The starting design is a 64-residue minibinder that lays two helices against the strands and loops of its target, the 18 kDa Sin3-associated polypeptide from green plants.

Target: MAEGQRRPGRQMPPPGRGPPPPPPAKPAAPRLEPVDREKTCPLLLRVFTKVGGHHSDEDFAVRGKEPKDEVQIYTWMDATLRELTDLVKEVAPEARRRDAILSFAFVYPDKRGRFVVREVGRTFSYPNGRRPDSGSKALGDLSFQIGDYLDVAILTQ

Starting design: QRRRRRLSERAAEFIEAMIRWLRRGGPSEEIWRQIEEQIRKNFPPEEQEEIIKLLREFFRRLRR

Predicted structure:
């Protein structure tokens, strides 16, 4: 648990007769505990990249026929989208453009067993600190599950 | 030649990565469960048994 949490610990009293005031800072959302990377087996993350947009659900519809230009990354559940952005930039030159935006999607079977591509966050390739992005979100914060693929759309907007 | 079971490059890379990691501390039963879950989730059924066999055989030989 990082001490950098900013959520107030104090609860507000019930609202009075008038309209309720805006709620106080709500309890912090559940956070992924940091992983002890020395004691935890890394997970395989299959990463697919595409310039201009995500791969379609159909590109993943048949097991064993996924897009061929995958990259295997070994990481942990506490890896953030910022960390993954840096890894993608090592293997995809288009992601190193100054105006690049990386859209991250998880690829997994839905309840009917069909693979779907679901966007979970975006990062700027070159964050400047004034534009928020999803870079601080960890795989575990985004509900990643072992066996999910990562599809990364490399956008220039 | 042709009848020999052959692993994909992806499976071979996974095996090498797991061996490298396993040499650092050797597996507990919990660690083996995590590795087997990854194999089931990330590889087609025709490769899963072979990957498991190779990893368990490697580790058995190290323990001797």
């Amino acid at each position: 648990m990082a001490e950098g949490q900013r959520r107030p610990g104090r609860q507000m009293p019930p609202p009075g007769r008038g309209p309720p005031p805006p709620p106080p800072a709500k309890p912090a959302a559940p956070r992924l505990e940091p992983v002890d990377r020395e004691k935890t087996c890394p997970l395989l993350l299959r990463v697919f990249t595409k310039v201009g947009g995500h791969h379609s659900d159909e590109d993943f519809a048949v097991r064993g026929k996924e897009p061929k230009d995958e990259v295997q990354i070994y990481t942990w559940m506490d890896a953030t989208l910022r960390e993954l952005t840096d890894l993608v930039k090592e293997v995809a030159p288009e992601a190193r453009r100054r105006d690049a935006i990386l859209s991250f999607a998880f690829v997994y079977p839905d309840k009917r067993g069909r693979f779907v591509v679901r966007e979970v966050g975006r990062t700027f390739s070159y964050p400047n600190g004034r534009r928020p992005d999803s870079g601080s979100k960890a795989l575990g914060d985004l509900s990643f599950q072992i066996g999910d693929y990562l599809d990364v759309a490399i956008l220039t907007q | 030649q042709r009848r020999r079971r052959r692993l994909s490059e992806r499976a071979a890379e996974f095996i090498e990565a797991m061996i490298r990691w396993l040499r650092r501390g050797g597996p507990s039963e919990e660690i083996w469960r995590q590795i087997e879950e990854q194999i089931r989730k990330n590889f087609p059924p025709e490769e899963q048994e072979e990957i498991i066999k190779l990893l368990r055989e490697f580790f058995r030989r190290l323990r001797r």

The binder's first helix runs past the target's Arg46, Gln72 and Tyr74 to the loop around Cys41, while the second meets Leu43, Leu44 and Ile146. All structures and outcomes here are computed, not measured. Each variant edits the incumbent, the best binder so far, and is compared with it.

## Positions 21 and 38

The binder's Trp21 covers the target's Thr40, Cys41 and Pro42. Its Gln38 hydrogen-bonds to the target backbone at Pro42 and Leu44 and touches Leu43 and Ile146. What does Trp21Met/Gln38Val do?

Prediction: The modelled interaction gets much weaker, and the incumbent stays. No reliable pose emerges. Losing a ring or losing the hydrogen bonds could be responsible, but the edits cannot be separated.

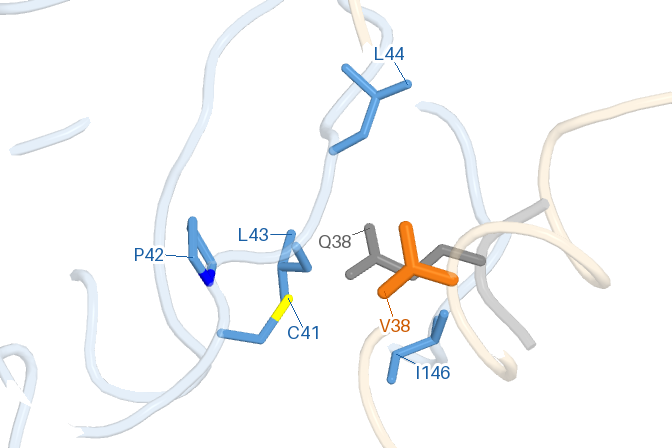
Gln38Val near the target's Pro42, Leu44 and Ile146, with the old side chain gray, the new orange and target residues blue. The close-ups each come from a single predicted structure, whose polar contacts are dashed; the discussion ignores those that don't recur across predictions.

## Position 38

What if Gln38Phe alone replaces that hydrogen-bonding amide with a ring?

Prediction: The effect is strongly negative, so the edit is dropped. The binder's placement is again uncertain. Phenylalanine's side chain cannot bond to the target backbone, a likely cause.

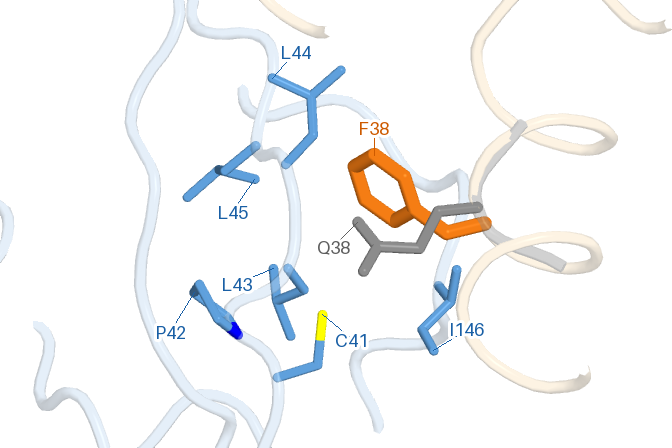
Gln38Phe, laid onto the earlier pose, near the target's Pro42, Leu43 and Leu44.

## Position 21

How does Trp21His, a smaller, more polar ring, fare over the target's Thr40 to Pro42?

Prediction: The score is about level, and the incumbent stays. Histidine touches the target's Pro42 and Trp76. Gains and losses elsewhere may cancel: the binder's Ile31 reaches the target's Cys41, for example, while its Glu13 loses a hydrogen bond to the target's Gln72.

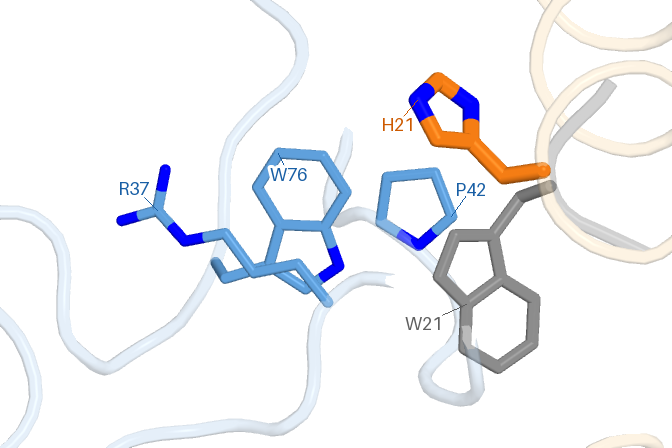
Trp21His near the target's Pro42 and Trp76, with the old binder laid onto the new pose.

## Another ring at 21

And Trp21Phe, which offers the same target loop a purely hydrocarbon ring?

Prediction: This edit is expected to help and is kept. Phenylalanine retains tryptophan's partners and adds the target's Lys39, while the backbone of the binder's Phe14 gains a hydrogen bond to the target's Tyr74. A compact nonpolar ring probably fits the loop better.

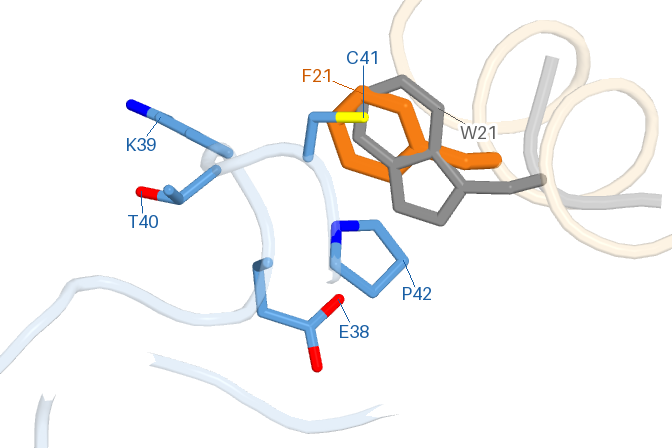
Trp21Phe beside the target's Lys39, Thr40, Cys41 and Pro42.

## Position 41

The binder's Lys41 leans on the target's Ile146. Does removing its charge with Lys41Gln matter?

Prediction: Little changes, and lysine stays. Glutamine also touches Ile146, suggesting that the charge contributes little.

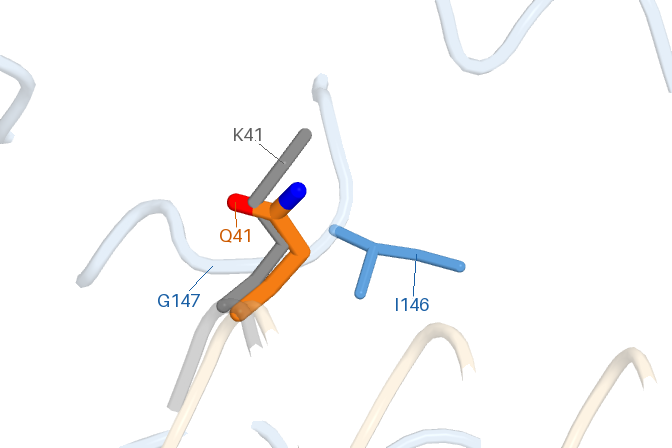
Lys41Gln beside the target's Ile146 and Gly147.

## Position 10

The binder's Arg10 forms a salt bridge with the target's Glu70 and touches Gln72, but also lies against the positive Arg46. Is Arg10Met a good trade?

Prediction: The variant is superior by the score and becomes the incumbent. Methionine touches the target's Leu44, Arg46 and Gln72. Relief from repulsion and the added nonpolar contact seem to outweigh the lost salt bridge.

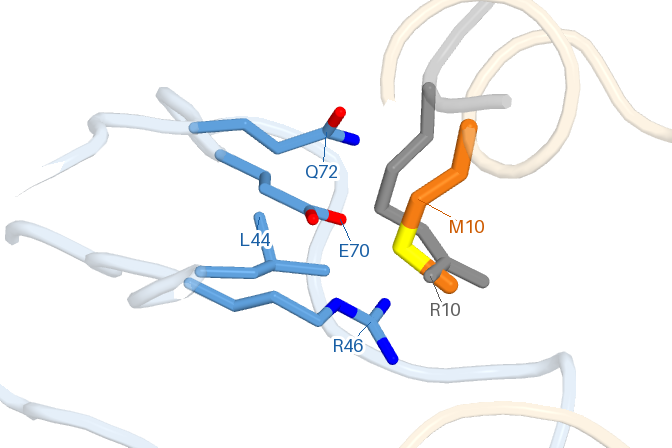
Arg10Met among the target's Leu44, Arg46, Glu70 and Gln72.

## Positions 17 and 41

The binder's Ala17 rests on the target's Tyr74, and its Lys41 on Ile146. What comes of Ala17Met/Lys41Ala, lengthening one and shortening the other?

Prediction: The modelled interaction gets stronger, and both edits carry forward. Each position keeps its partner. Methionine may cover the tyrosine more fully, though neither edit can be credited alone.

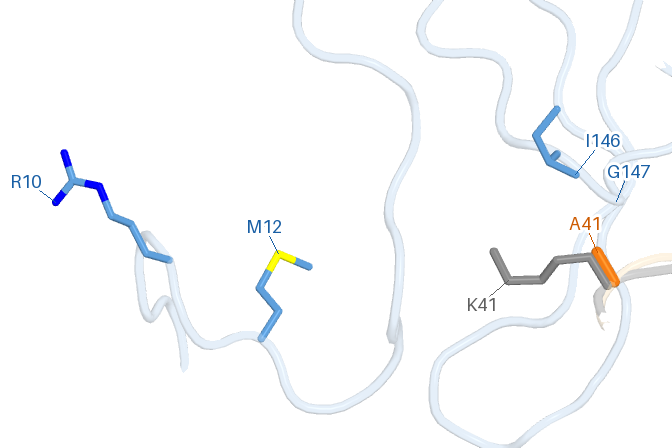
Lys41Ala with the target's Arg10, Met12, Ile146 and Gly147.

## Positions 13, 17 and 18

The binder's Glu13 now only grazes the target's Gln72 and Tyr74. Its Met17 touches Tyr74, and its Met18 touches Cys41 and Tyr74. How does Glu13Gly/Met17Val/Met18Gln compare?

Prediction: The effect is positive, and all three are kept. Gly13 skims Tyr74, Val17 meets both Pro42 and Tyr74, and Gln18 hydrogen-bonds to the Pro42 backbone. Satisfying a backbone polar group plausibly helps, but the gain belongs to the set.

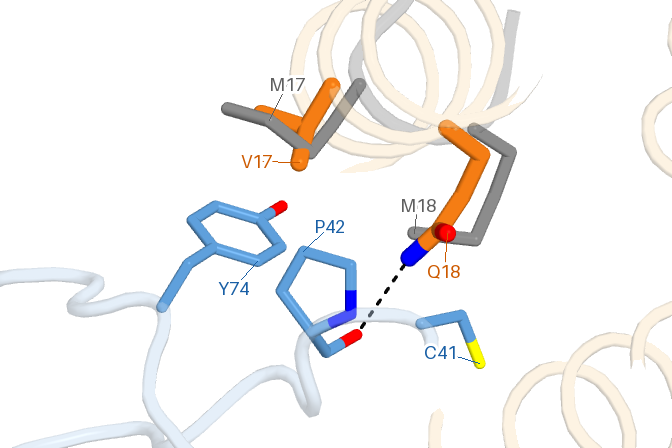
Met18Gln and Met17Val near the target's Cys41, Pro42 and Tyr74.

## Position 42

The binder's Asn42 sits against the target's Leu44. Would the greasier side chain of Asn42Met suit it?

Prediction: The edit is expected to hurt and is discarded. Methionine keeps Leu44 and reaches the target's Arg46 and Gly147, but the binder's Phe14, Glu37 and Phe43 lose contact with the target's Tyr74, Ile146 and Leu44, respectively. The longer chain may unseat its neighbours.

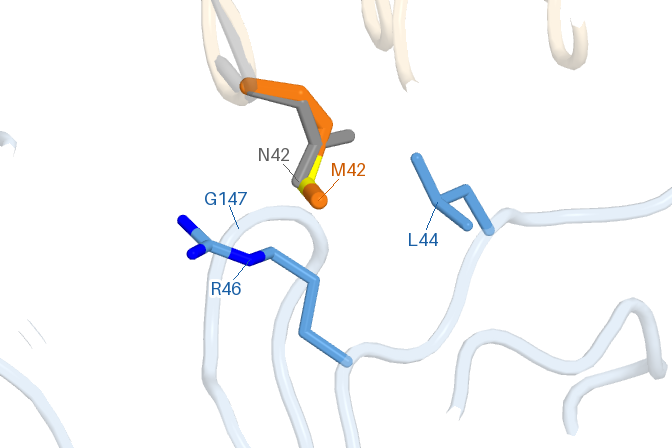
Asn42Met near the target's Leu44, Arg46 and Gly147, with the old binder laid onto the new pose.

## Position 25

The binder's Gly25 only brushes the target's Glu38. Can the extra methyl group of Gly25Ala make a difference?

Prediction: It is predicted to strengthen binding and joins the incumbent. Alanine's contact is just as faint, and the binder's Glu37 slips off the target's Ile146, so contacts do not explain the gain. Alanine may steady the helix.

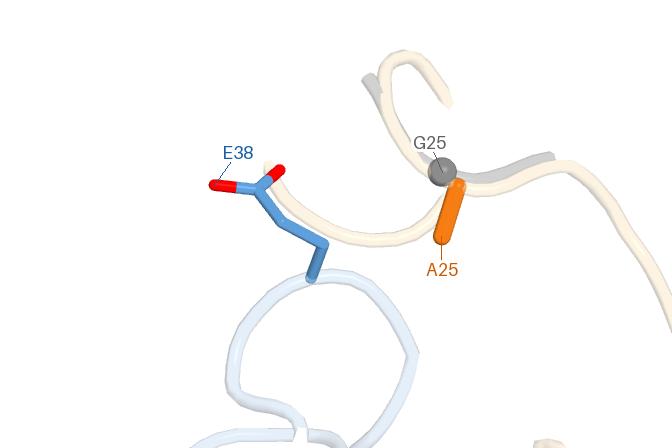
Gly25Ala near the target's Glu38.

## Positions 14 and 42

The binder's Phe14 bonds through its backbone to the target's Tyr74, while its Asn42 touches Leu44. What follows from Phe14Ile/Asn42Glu?

Prediction: The variant is far inferior by the score and is set aside. Ile14 touches Tyr74 without that bond. Glu42 reaches the target's Ile146 and hydrogen-bonds to the Leu44 backbone, while the binder's Gln38 loses its own bond there. Competition for that backbone may be costly, though either edit could be responsible.

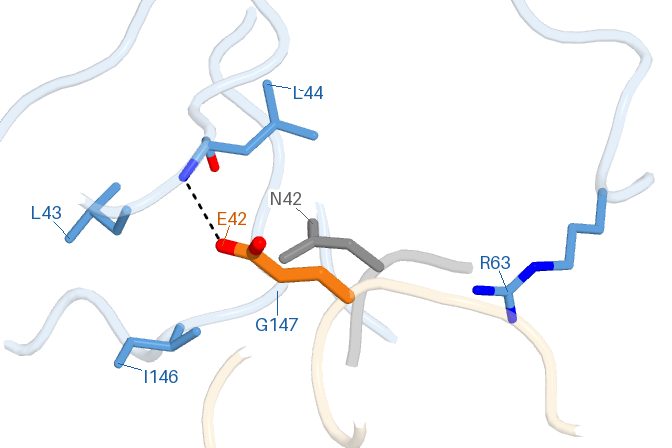
Asn42Glu near the target's Leu43, Leu44 and Ile146.

## Proline at 21

The binder's Phe21 now spans the target loop from Glu38 to Pro42. How does Phe21Pro fare?

Prediction: Binding is predicted to weaken greatly, so phenylalanine stays. Proline reaches only Cys41 and Pro42, and the binder's Val17 and Gln34 also lose contacts with this loop. Proline probably covers too little and may distort the helix.

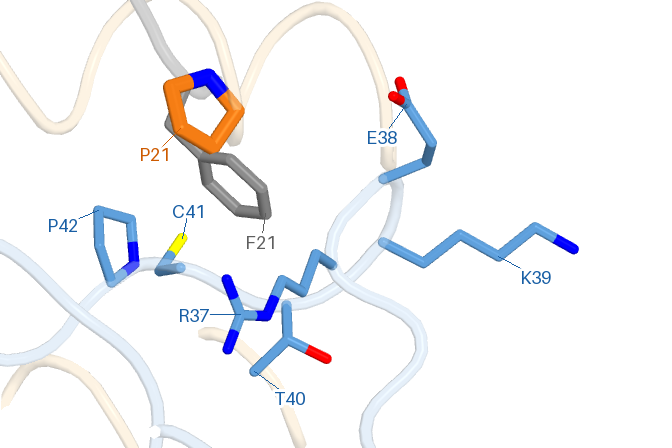
Phe21Pro beside the target loop from Arg37 to Pro42.

## Position 38 revisited

The binder's Gln38 still bonds to the target backbone at Pro42 and Leu44. What does Gln38Phe do in this altered setting?

Prediction: The modelled interaction gets weaker, and glutamine stays. The ring fits against the target's Cys41, Pro42, Leu43 and Ile146, but nonpolar contact apparently cannot repay the lost hydrogen bonds.

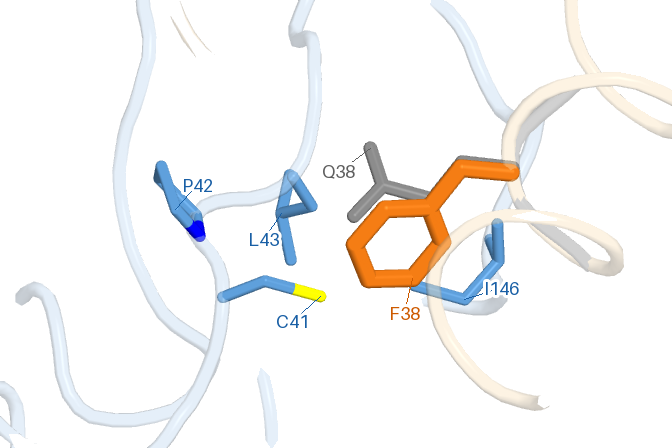
Gln38Phe near the target's Cys41, Pro42, Leu43 and Ile146, with the old binder laid onto the new pose.

## Position 37

The binder's Glu37 now makes only glancing contact with the target's Ile146. What about reversing its charge with Glu37Arg?

Prediction: The effect is roughly neutral, and the incumbent stands. Arginine is equally peripheral, so charge here seems unimportant.

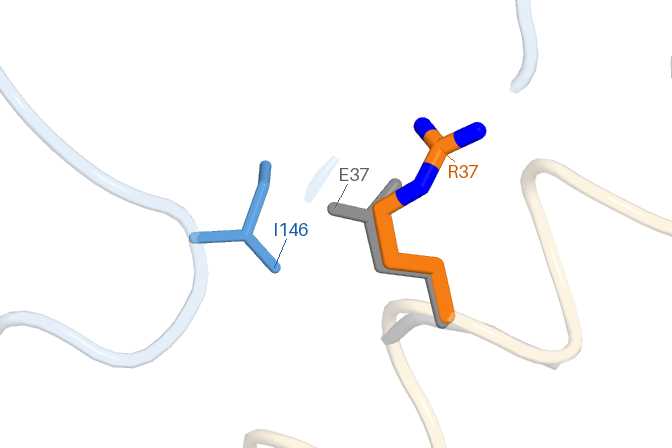
Glu37Arg near the target's Ile146.

## A ring at 10

The binder's Met10 lies across the target's Leu44, Arg46 and Gln72. Does Met10Trp make better use of that surface?

Prediction: The effect is negative, so methionine remains. Tryptophan has the same partners, leaving the decline unexplained by contacts. A flexible chain may simply fit better than a bulky ring.

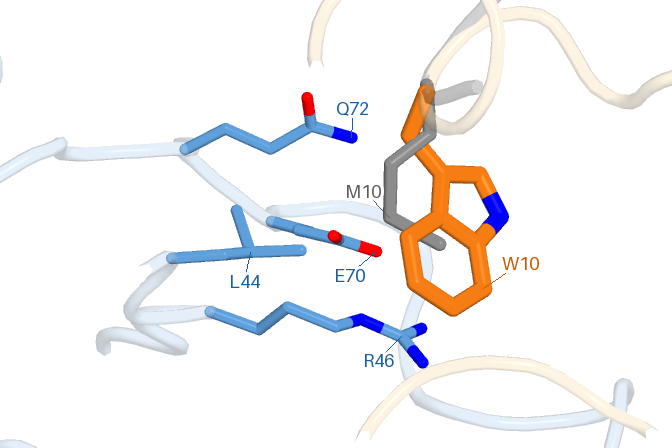
Met10Trp among the target's Leu44, Arg46, Glu70 and Gln72.

## Positions 17, 18 and 34

The binder's Val17 touches the target's Pro42 and Tyr74, and its Gln18 bonds to the Pro42 backbone. Its Gln34 touches Thr40 and bonds to the Cys41 backbone. What happens with Val17Tyr/Gln18Tyr/Gln34Tyr?

Prediction: The modelled interaction gets much weaker, and the incumbent stays. Tyr17 keeps valine's partners, and Tyr18 keeps the hydrogen bond while adding contacts. Tyr34 touches the target's Cys41, Leu43 and Ile146 but loses its backbone bond. The binder's Met10 leaves the target's Leu44, and its Phe21 leaves Glu38 and Lys39. The combined bulk may displace the helices.

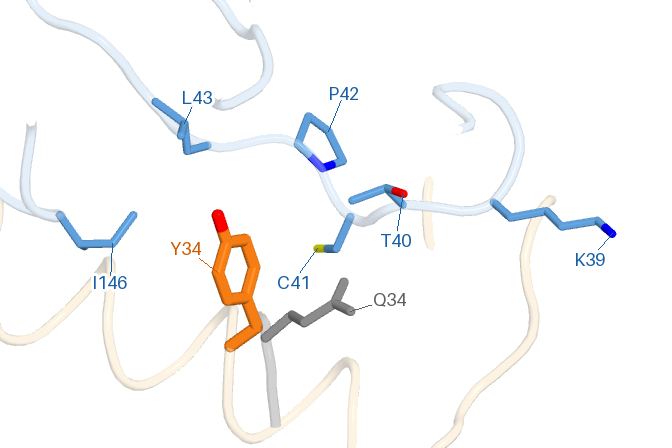
Gln34Tyr near the target's Thr40, Cys41, Leu43 and Ile146.

## What this target wants

The best design is the incumbent formed by Gly25Ala, carrying Arg10Met/Glu13Gly/Ala17Val/Met18Gln/Trp21Phe/Gly25Ala/Lys41Ala. It is far superior to the start by the score, and its interface is predicted with confidence.

Final design: QRRRRRLSEMAAGFIEVQIRFLRRAGPSEEIWRQIEEQIRANFPPEEQEEIIKLLREFFRRLRR

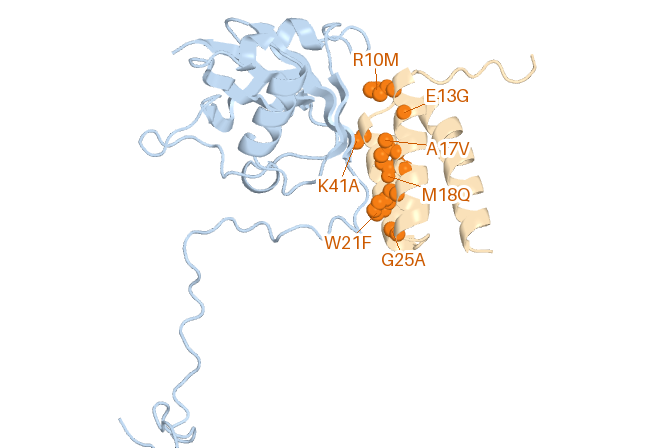
The final complex, with the target pale blue, the binder pale orange and side chains that differ from the start as orange spheres.

The predictions favor glutamines that hydrogen-bond to the target's backbone from Cys41 to Leu44. The evidence is clearest for the binder's Gln38; Gln18 and Gln34 play similar roles but were edited only in groups.

They also favor moderately sized nonpolar side chains on the binder: phenylalanine at 21 over the Glu38 to Pro42 loop, and methionine at 10 beside Leu44 and Arg46. The binder's Phe14 and Val17 meet the target's Tyr74, its Ile35 touches Cys41, its Asn42 and Phe43 rest on Leu44, and its Arg24 pairs with Glu38. At the binder's edge, alanine is preferred to glycine at 25, while charge at 37 and 41 seems to matter little.

The predictions argue against arginine or tryptophan at binder position 10, proline at 21, phenylalanine at 38, methionine at 42, and tyrosines together at 17, 18 and 34. Extra contacts are a poor trade when they cost backbone hydrogen bonds or unseat neighbouring residues.